The starting design was a 74-residue minibinder modelled against a bacterial putative lysine decarboxylase, with its second strand paired to a target strand and its helix lying across a largely hydrophobic surface.

Target sequence (possibly a single domain): MPKKPLIDQLHHEDAWRLFRILAEFVEGFETLSEIEVPLVSVFGSARFGEGHPAYALGYRLGKALAEAGYGVVTGGGPGVMEAVNRGAYEAGGVSVGLNIELPHEQKPNPYQTHALSLRYFFVRKVLFVRYAHAFVFLPGGLAPWTSFPRSWSSSRRKRSTLSPSSPWTGPTGRVYFPGWPS

Starting binder sequence: MSKKRVRYVITMPYKSGDLSIGVIIESDDKEEVEKLLEAFLKFLKELVEDGLMSPDEEFKVIAGEEPVDDEEEE

This is the structural model for those sequences.
Amino acid sequence: MPKKPLIDQLHHEDAWRLFRILAEFVEGFETLSEIEVPLVSVFGSARFGEGHPAYALGYRLGKALAEAGYGVVTGGGPGVMEAVNRGAYEAGGVSVGLNIELPHEQKPNPYQTHALSLRYFFVRKVLFVRYAHAFVFLPGGLAPWTSFPRSWSSSRRKRSTLSPSSPWTGPTGRVYFPGWPS
Amino acid sequence: MSKKRVRYVITMPYKSGDLSIGVIIESDDKEEVEKLLEAFLKFLKELVEDGLMSPDEEFKVIAGEEPVDDEEEE
Repeated sequence: MPKKPLIDQLHHEDAWRLFRILAEFVEGFETLSEIEVPLVSVFGSARFGEGHPAYALGYRLGKALAEAGYGVVTGGGPGVMEAVNRGAYEAGGVSVGLNIELPHEQKPNPYQTHALSLRYFFVRKVLFVRYAHAFVFLPGGLAPWTSFPRSWSSSRRKRSTLSPSSPWTGPTGRVYFPGWPS
Repeated sequence: MSKKRVRYVITMPYKSGDLSIGVIIESDDKEEVEKLLEAFLKFLKELVEDGLMSPDEEFKVIAGEEPVDDEEEE
């Protein structure tokens, strides 16, 4: 085939890229907005398999969230992500994977009730945040922790510390006593 | 600005040895925030009881109220 000028190639690639981005957002918003349980996004390493303590931690977290009535959202990969999805899945809960569609090594785990295939990381990041009621960062989590707390450090935020010496009053007025979680 | 919605933020950074856990709870529903907090605190208690986390370090609950920005979410 004759090779088009570079500028024409860039225009074609931009058009298809834009179309794919829009399609990913549409599918993501449709899938996630139809889930009736509140969602928690959980981040963790793809590298810690079943023998690693972080895997057990992820499994227990996913199970605990599902039993409390929450769905989980992960990057859909192996390791801690798989453990979290598996814990929720095996407890009968909603288990979402925001899988990456790239040729490099990350395979979707088999414990997803809802699976999306995303090529664009920024679409995936939006979907992680848009529908989540909480975020949990387990060992090896890749989400930028500092991105979430920045707005909170610069606002009218009241600060409190739950510690052995001081009870803490929550938003509804419930008092949490020292020694939690012991 | 508007007092229609307030975002409750609970940040629970925890680190002991090689184990690190971060939790951010963010909702404009006070009861949802406390339900999530209690679920996570129960989970942490179970980890301590099972020896998967050290009982010697306290996690911190950094709680705040922020008005929701003018940007729409839905």

All structures and changes in binding were computed, and none was checked by experiment. Binder Gly22, Ile24 and Glu26 formed backbone hydrogen bonds with target Phe137, Phe135 and His133, respectively. Along the binder helix, Leu36 rested against target Tyr70, and Phe43 and Leu47 against target Leu57 and Arg60. Binder Glu38 and Asp50 made salt bridges to target Arg174 and Arg60, respectively. Each step applied replacements to the running best, initially this design.

With F43L/E58K, predicted binding came out far weaker than for the running best. Binder Phe43 had covered target Leu57, Arg60 and Leu61, and loop residue Glu58 had touched target Pro164. The variant could not be placed reliably. Leucine may have underfilled the patch, although the charge reversal could also have contributed.

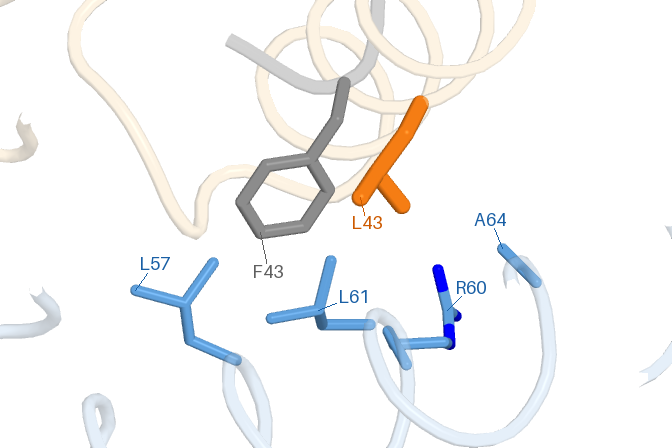
F43L near target Leu57, Arg60 and Leu61, with the old side chain gray, the new one orange and target residues blue. These views use one predicted model apiece and draw its polar contacts as dashes; the text follows the consensus of the predictions, so the two can differ.

The predicted effect of K42R/E58D on target engagement was negligible, and the running best was kept. Both replacements preserved charge. The binder lost a marginal contact between helix position 42 and target Trp180, and another contact between position 58 and target Pro164, suggesting that neither was essential.

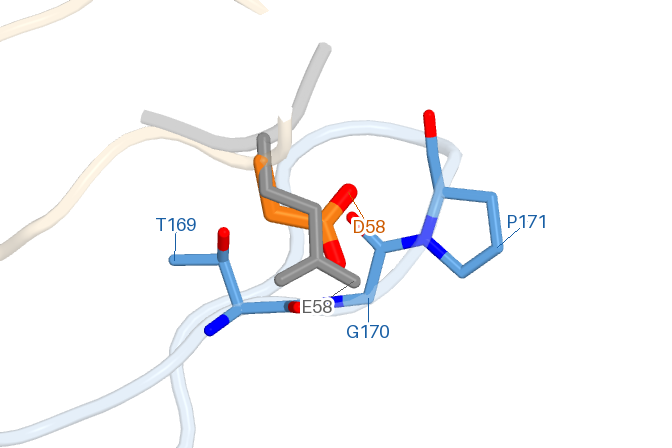
E58D near target Thr169, Gly170 and Pro171, with the old binder superposed on the new pose.

The modelled grip of the I25V/E66R variant loosened greatly. On the binder strands, Ile25 had contacted target Ala134 and Glu66 had hydrogen-bonded to target Ser155. No dependable pose emerged to show whether the smaller side chain or the reversed charge mattered more.

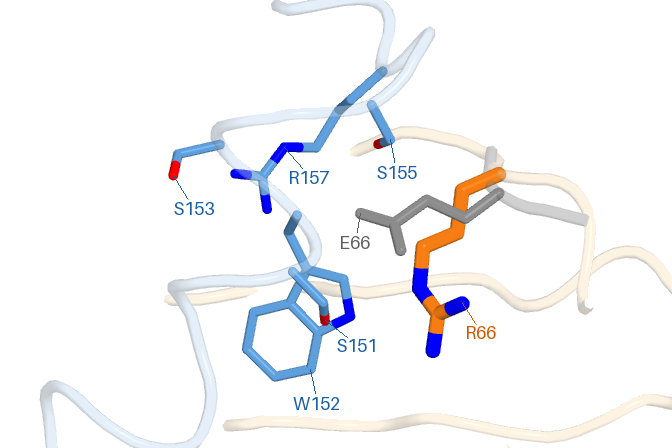
E66R superposed on the earlier pose, near target Trp152, Ser155 and Arg157.

Introducing K35L/V61W gave a large decline in predicted binding, with no reliable placement. Binder Lys35, on the helix, had lain against target Tyr70, and Val61, on the third strand, against target Leu162 and Trp168. Tryptophan was possibly too bulky for the latter site.

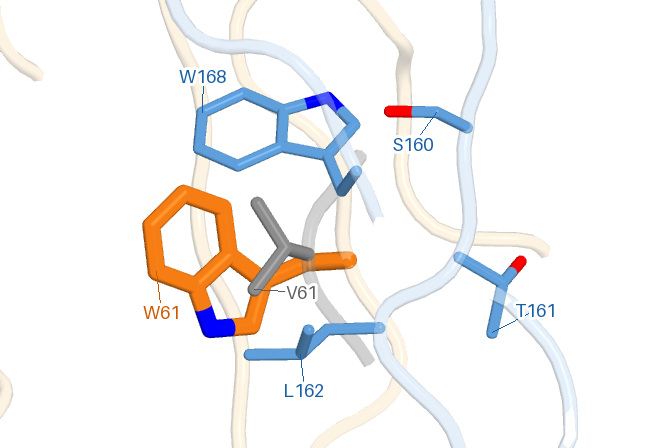
V61W superposed on the earlier pose, near target Leu162 and Trp168.

With L44I/E58L/E73Y, computed binding was far weaker, and the pose became uncertain. Binder helix residue Leu44 had lacked a consistent partner, while in the binder loops Glu58 had touched target Pro164 and Glu73 had grazed target Arg130. These sparse contacts did not explain the loss.

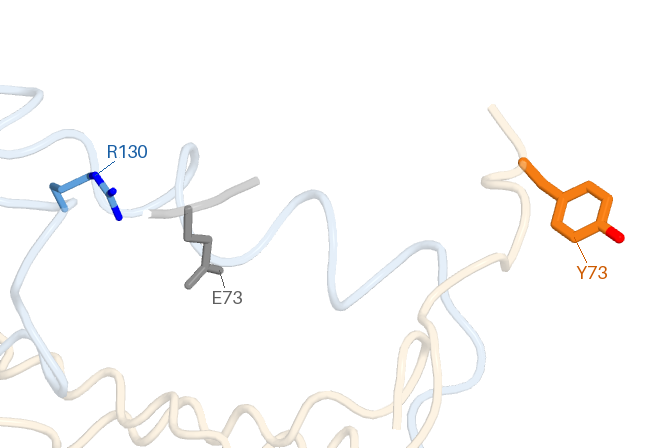
E73Y superposed on the earlier pose, near target Arg130.

After T11E/E57M, predicted engagement improved, and the variant became the running best. On the first binder strand, Thr11 had only brushed target Trp145 and Trp152, whereas Glu11 formed a salt bridge with target Arg150. Binder loop position 57, previously unengaged, gained a backbone hydrogen bond with target Ser163. The new charge pair plausibly helped, but neither replacement was tested alone.

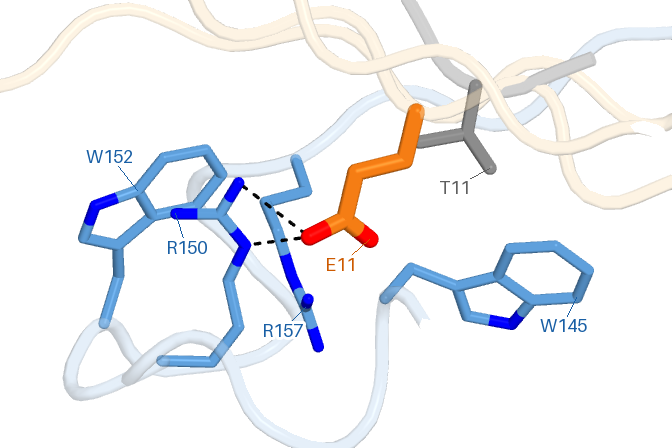
T11E near target Trp145, Arg150 and Trp152.

The predicted grip of the E11T/L36N/D50Q variant loosened sharply, leaving no trustworthy pose. The binder gave up the charges that had paired with target Arg150 and Arg60, and a polar amide replaced the leucine nestled against target Tyr70, His133 and Ala134. Any of these changes could have been costly.

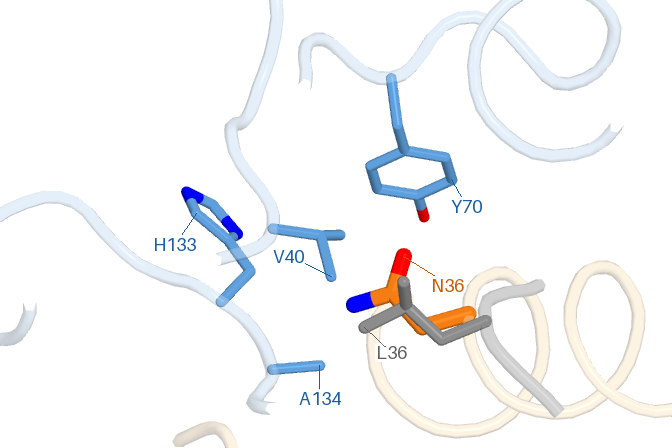
L36N superposed on the earlier pose, near target Tyr70, His133 and Ala134.

Introducing A39F/F59N improved predicted binding, and both replacements were carried forward. On the binder helix, Ala39 had scarcely reached target Leu65 and Ala68, whereas Phe39 packed against both and against target Ala64. Binder loop position 59 lost its packing and backbone hydrogen bond with target Leu162, and the pose shifted. Filling the hydrophobic patch may have outweighed that loss.

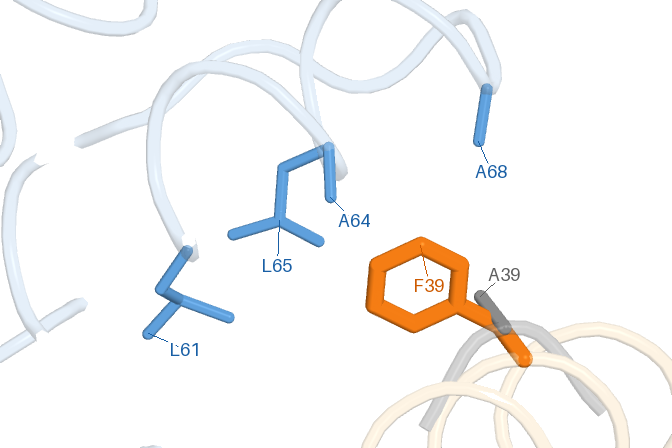
A39F near target Ala64, Leu65 and Ala68, with the old binder superposed on the new pose.

With F39Y/F40G, modelled binding came out far weaker, and no pose could be assigned confidently. Tyrosine brought a hydroxyl to the same nonpolar patch, while glycine removed the binder ring that had contacted target Val136. Glycine may also have destabilized the helix.

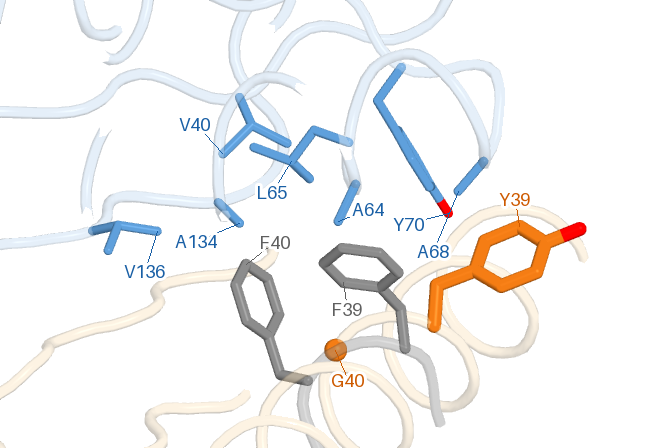
F39Y/F40G superposed on the earlier pose, near target Leu65, Ala68 and Val136.

The computed effect of L36T/E46A/D50S was a large reduction in engagement. In a shifted pose, binder Thr36 hydrogen-bonded to target Tyr70 and His133, and binder Ser50 offered target Arg60 a hydrogen bond instead of a salt bridge. Binder helix position 46 remained marginal. The new bonds apparently did not compensate for lost hydrophobic bulk or charge.

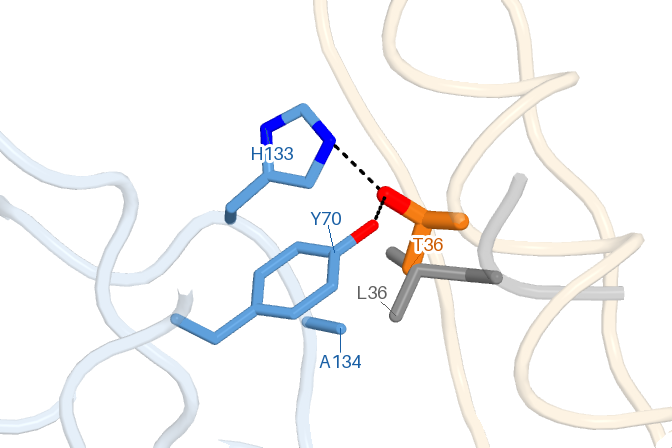
L36T near target Tyr70, His133 and Ala134, with the old binder superposed on the new pose.

The predicted grip of the G22N/I24L/G64Y variant tightened, making it the running best. Binder Asn22 and Leu24 preserved the strand pairing. The asparagine added packing against target Phe137, while the leucine kept target Phe135 but lost the isoleucine's other partners. On the third binder strand, Tyr64 grazed target Arg159, where glycine had made no steady contact. The pose also shifted, so the gain could not be assigned to one replacement.

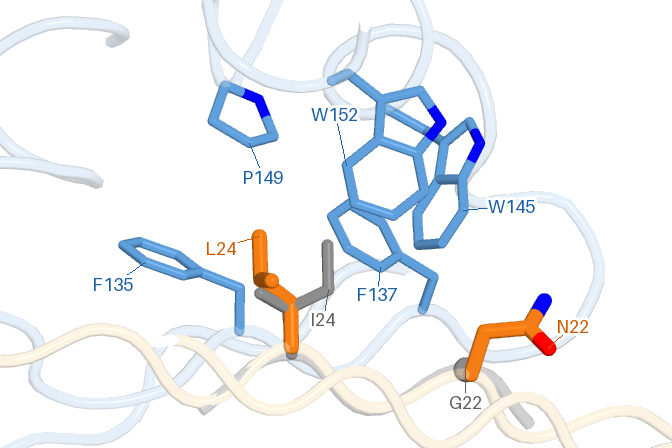
G22N/I24L near target Phe135 and Phe137, with the old binder superposed on the new pose.

Introducing K45N/E74N produced essentially no shift in predicted binding, and neither replacement was kept. Binder helix position 45 lost a faint contact with target Pro181, and the binder's last residue stayed unengaged, consistent with peripheral roles.

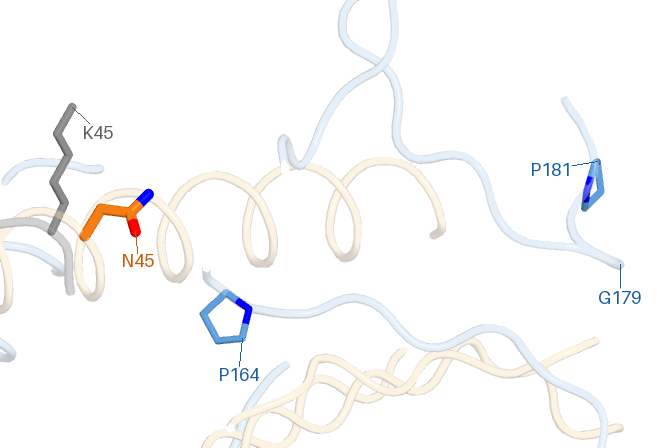
K45N near target Pro164, Gly179 and Pro181.

With S20I/K60T, computed binding came out weaker. Binder strand position 20 only skimmed target Phe137, Leu138 and Pro139 in either form, and lost a slight touch on target Leu57. Binder loop position 60 stayed unengaged. The pose moved, but the local contacts offered no clear explanation.

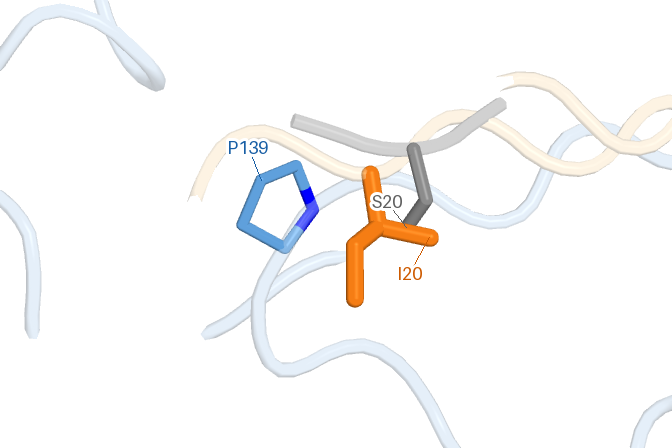
S20I near target Pro139.

After F39L/E74H, predicted engagement was comparable to that of the running best, which was retained. Binder Leu39 kept target Ala68 and exchanged target Ala64 and Leu65 for Tyr70, while the binder terminus remained free. An aliphatic side chain thus seemed able to stand in for the ring.

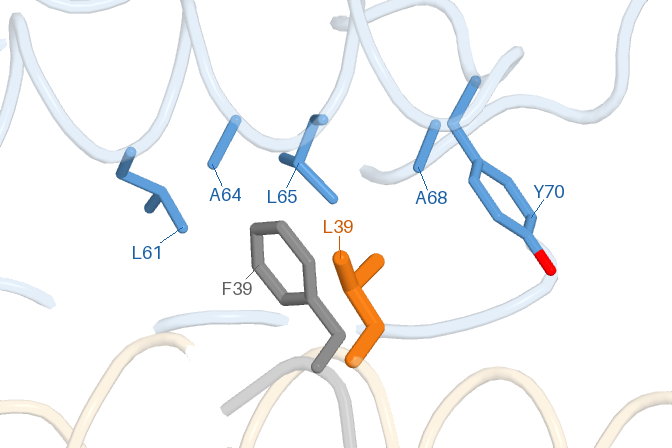
F39L near target Ala64, Leu65, Ala68 and Tyr70.

The modelled grip of the E26D/E32F/E66Q variant neither tightened nor loosened appreciably, and it was set aside. Binder Asp26 kept the backbone bond to target His133. On the binder helix, Phe32 retained packing against target Pro38, Tyr70 and His133 but lost the hydrogen bond to that tyrosine. Binder position 66, by then unengaged, gained a hydrogen bond to the backbone of target Ser151. These changes may have been minor or offsetting.

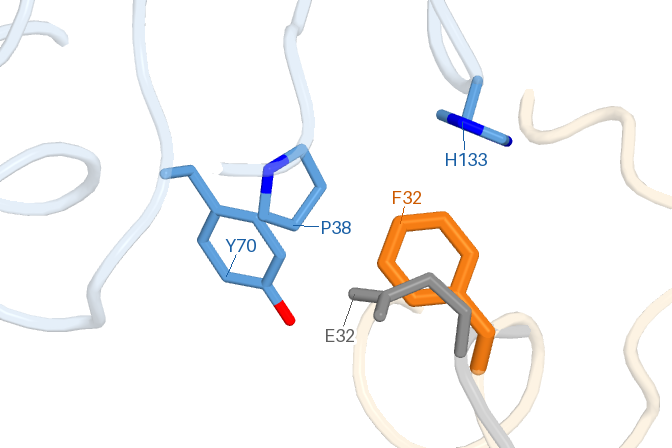
E32F near target Pro38, Tyr70 and His133.

Introducing V23Y/S27Q/F39Y gave a steep decline in predicted binding. On the binder's pairing strand, Tyr23 still contacted target Val136, but Gln27 and the unchanged Glu26 lost their hydrogen bonds to target His133. Binder Tyr39 kept only target Ala68. Disturbed pairing and poorer helix packing were both plausible causes.

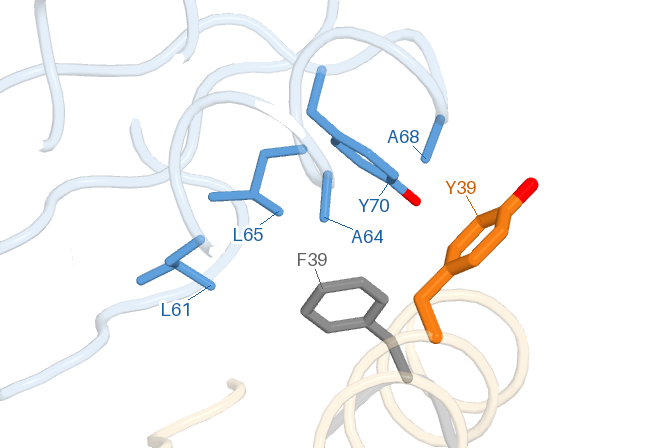
F39Y near target Ala64, Leu65 and Ala68.

With L24W/L52Y/Y64D, predicted binding came out weaker. Binder Trp24 added target Pro149, binder loop residue Tyr52 hydrogen-bonded to the backbone of target Pro53 and Leu57, and binder Asp64 formed salt bridges with target Arg157 and Arg159. The pose shifted, and binder Asp50 lost its packing against target Arg60. The contacts, mostly gains, did not account for the decline.

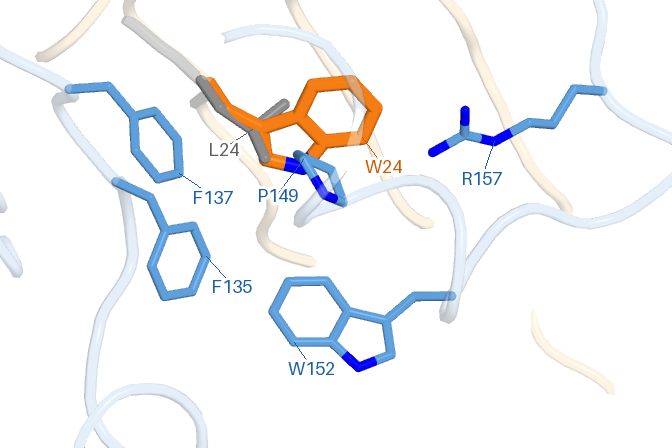
L24W near target Phe135, Phe137 and Pro149.

The best design overall carried T11E/G22N/I24L/A39F/E57M/F59N/G64Y. It had a confidently modelled interface and was predicted to bind far better than the starting design.

Final binder sequence: MSKKRVRYVIEMPYKSGDLSINVLIESDDKEEVEKLLEFFLKFLKELVEDGLMSPDMENKVIAYEEPVDDEEEE

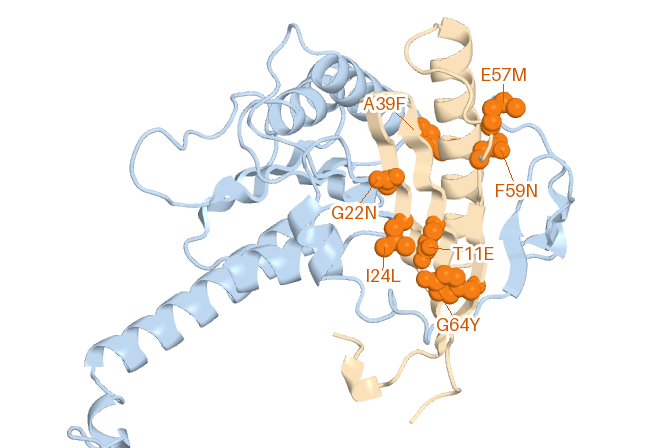
The final complex, with the target pale blue, the binder pale orange and side chains differing from the start as orange spheres.

The predictions favored a binder whose positions 22, 24 and 26 paired through the backbone with target Phe137, Phe135 and His133, using medium-sized side chains. In the final model, binder Val61 and Ala63 also paired with target Leu162 and Ser160. The favored helix presented a hydrophobic face, with Leu36 against target Tyr70, phenylalanine or leucine at position 39 near target Ala68, Phe40 against target Val136, and Phe43 and Leu47 against target Leu57. Acidic binder residues at positions 38, 50 and 65 met target Arg174, Arg60 and Arg159, respectively. Binder Glu11 entered in a favorable step, although its salt bridge was absent from the final interface.

The predictions disfavored variants with polar residues at binder position 36 and no charge at 50, tyrosine at 39, smaller residues at 40 or 43, or tryptophan at 24 or 61, although each was tested only alongside other replacements. Overall, they favored preserving strand pairing and hydrophobic fit over simply adding polar contacts.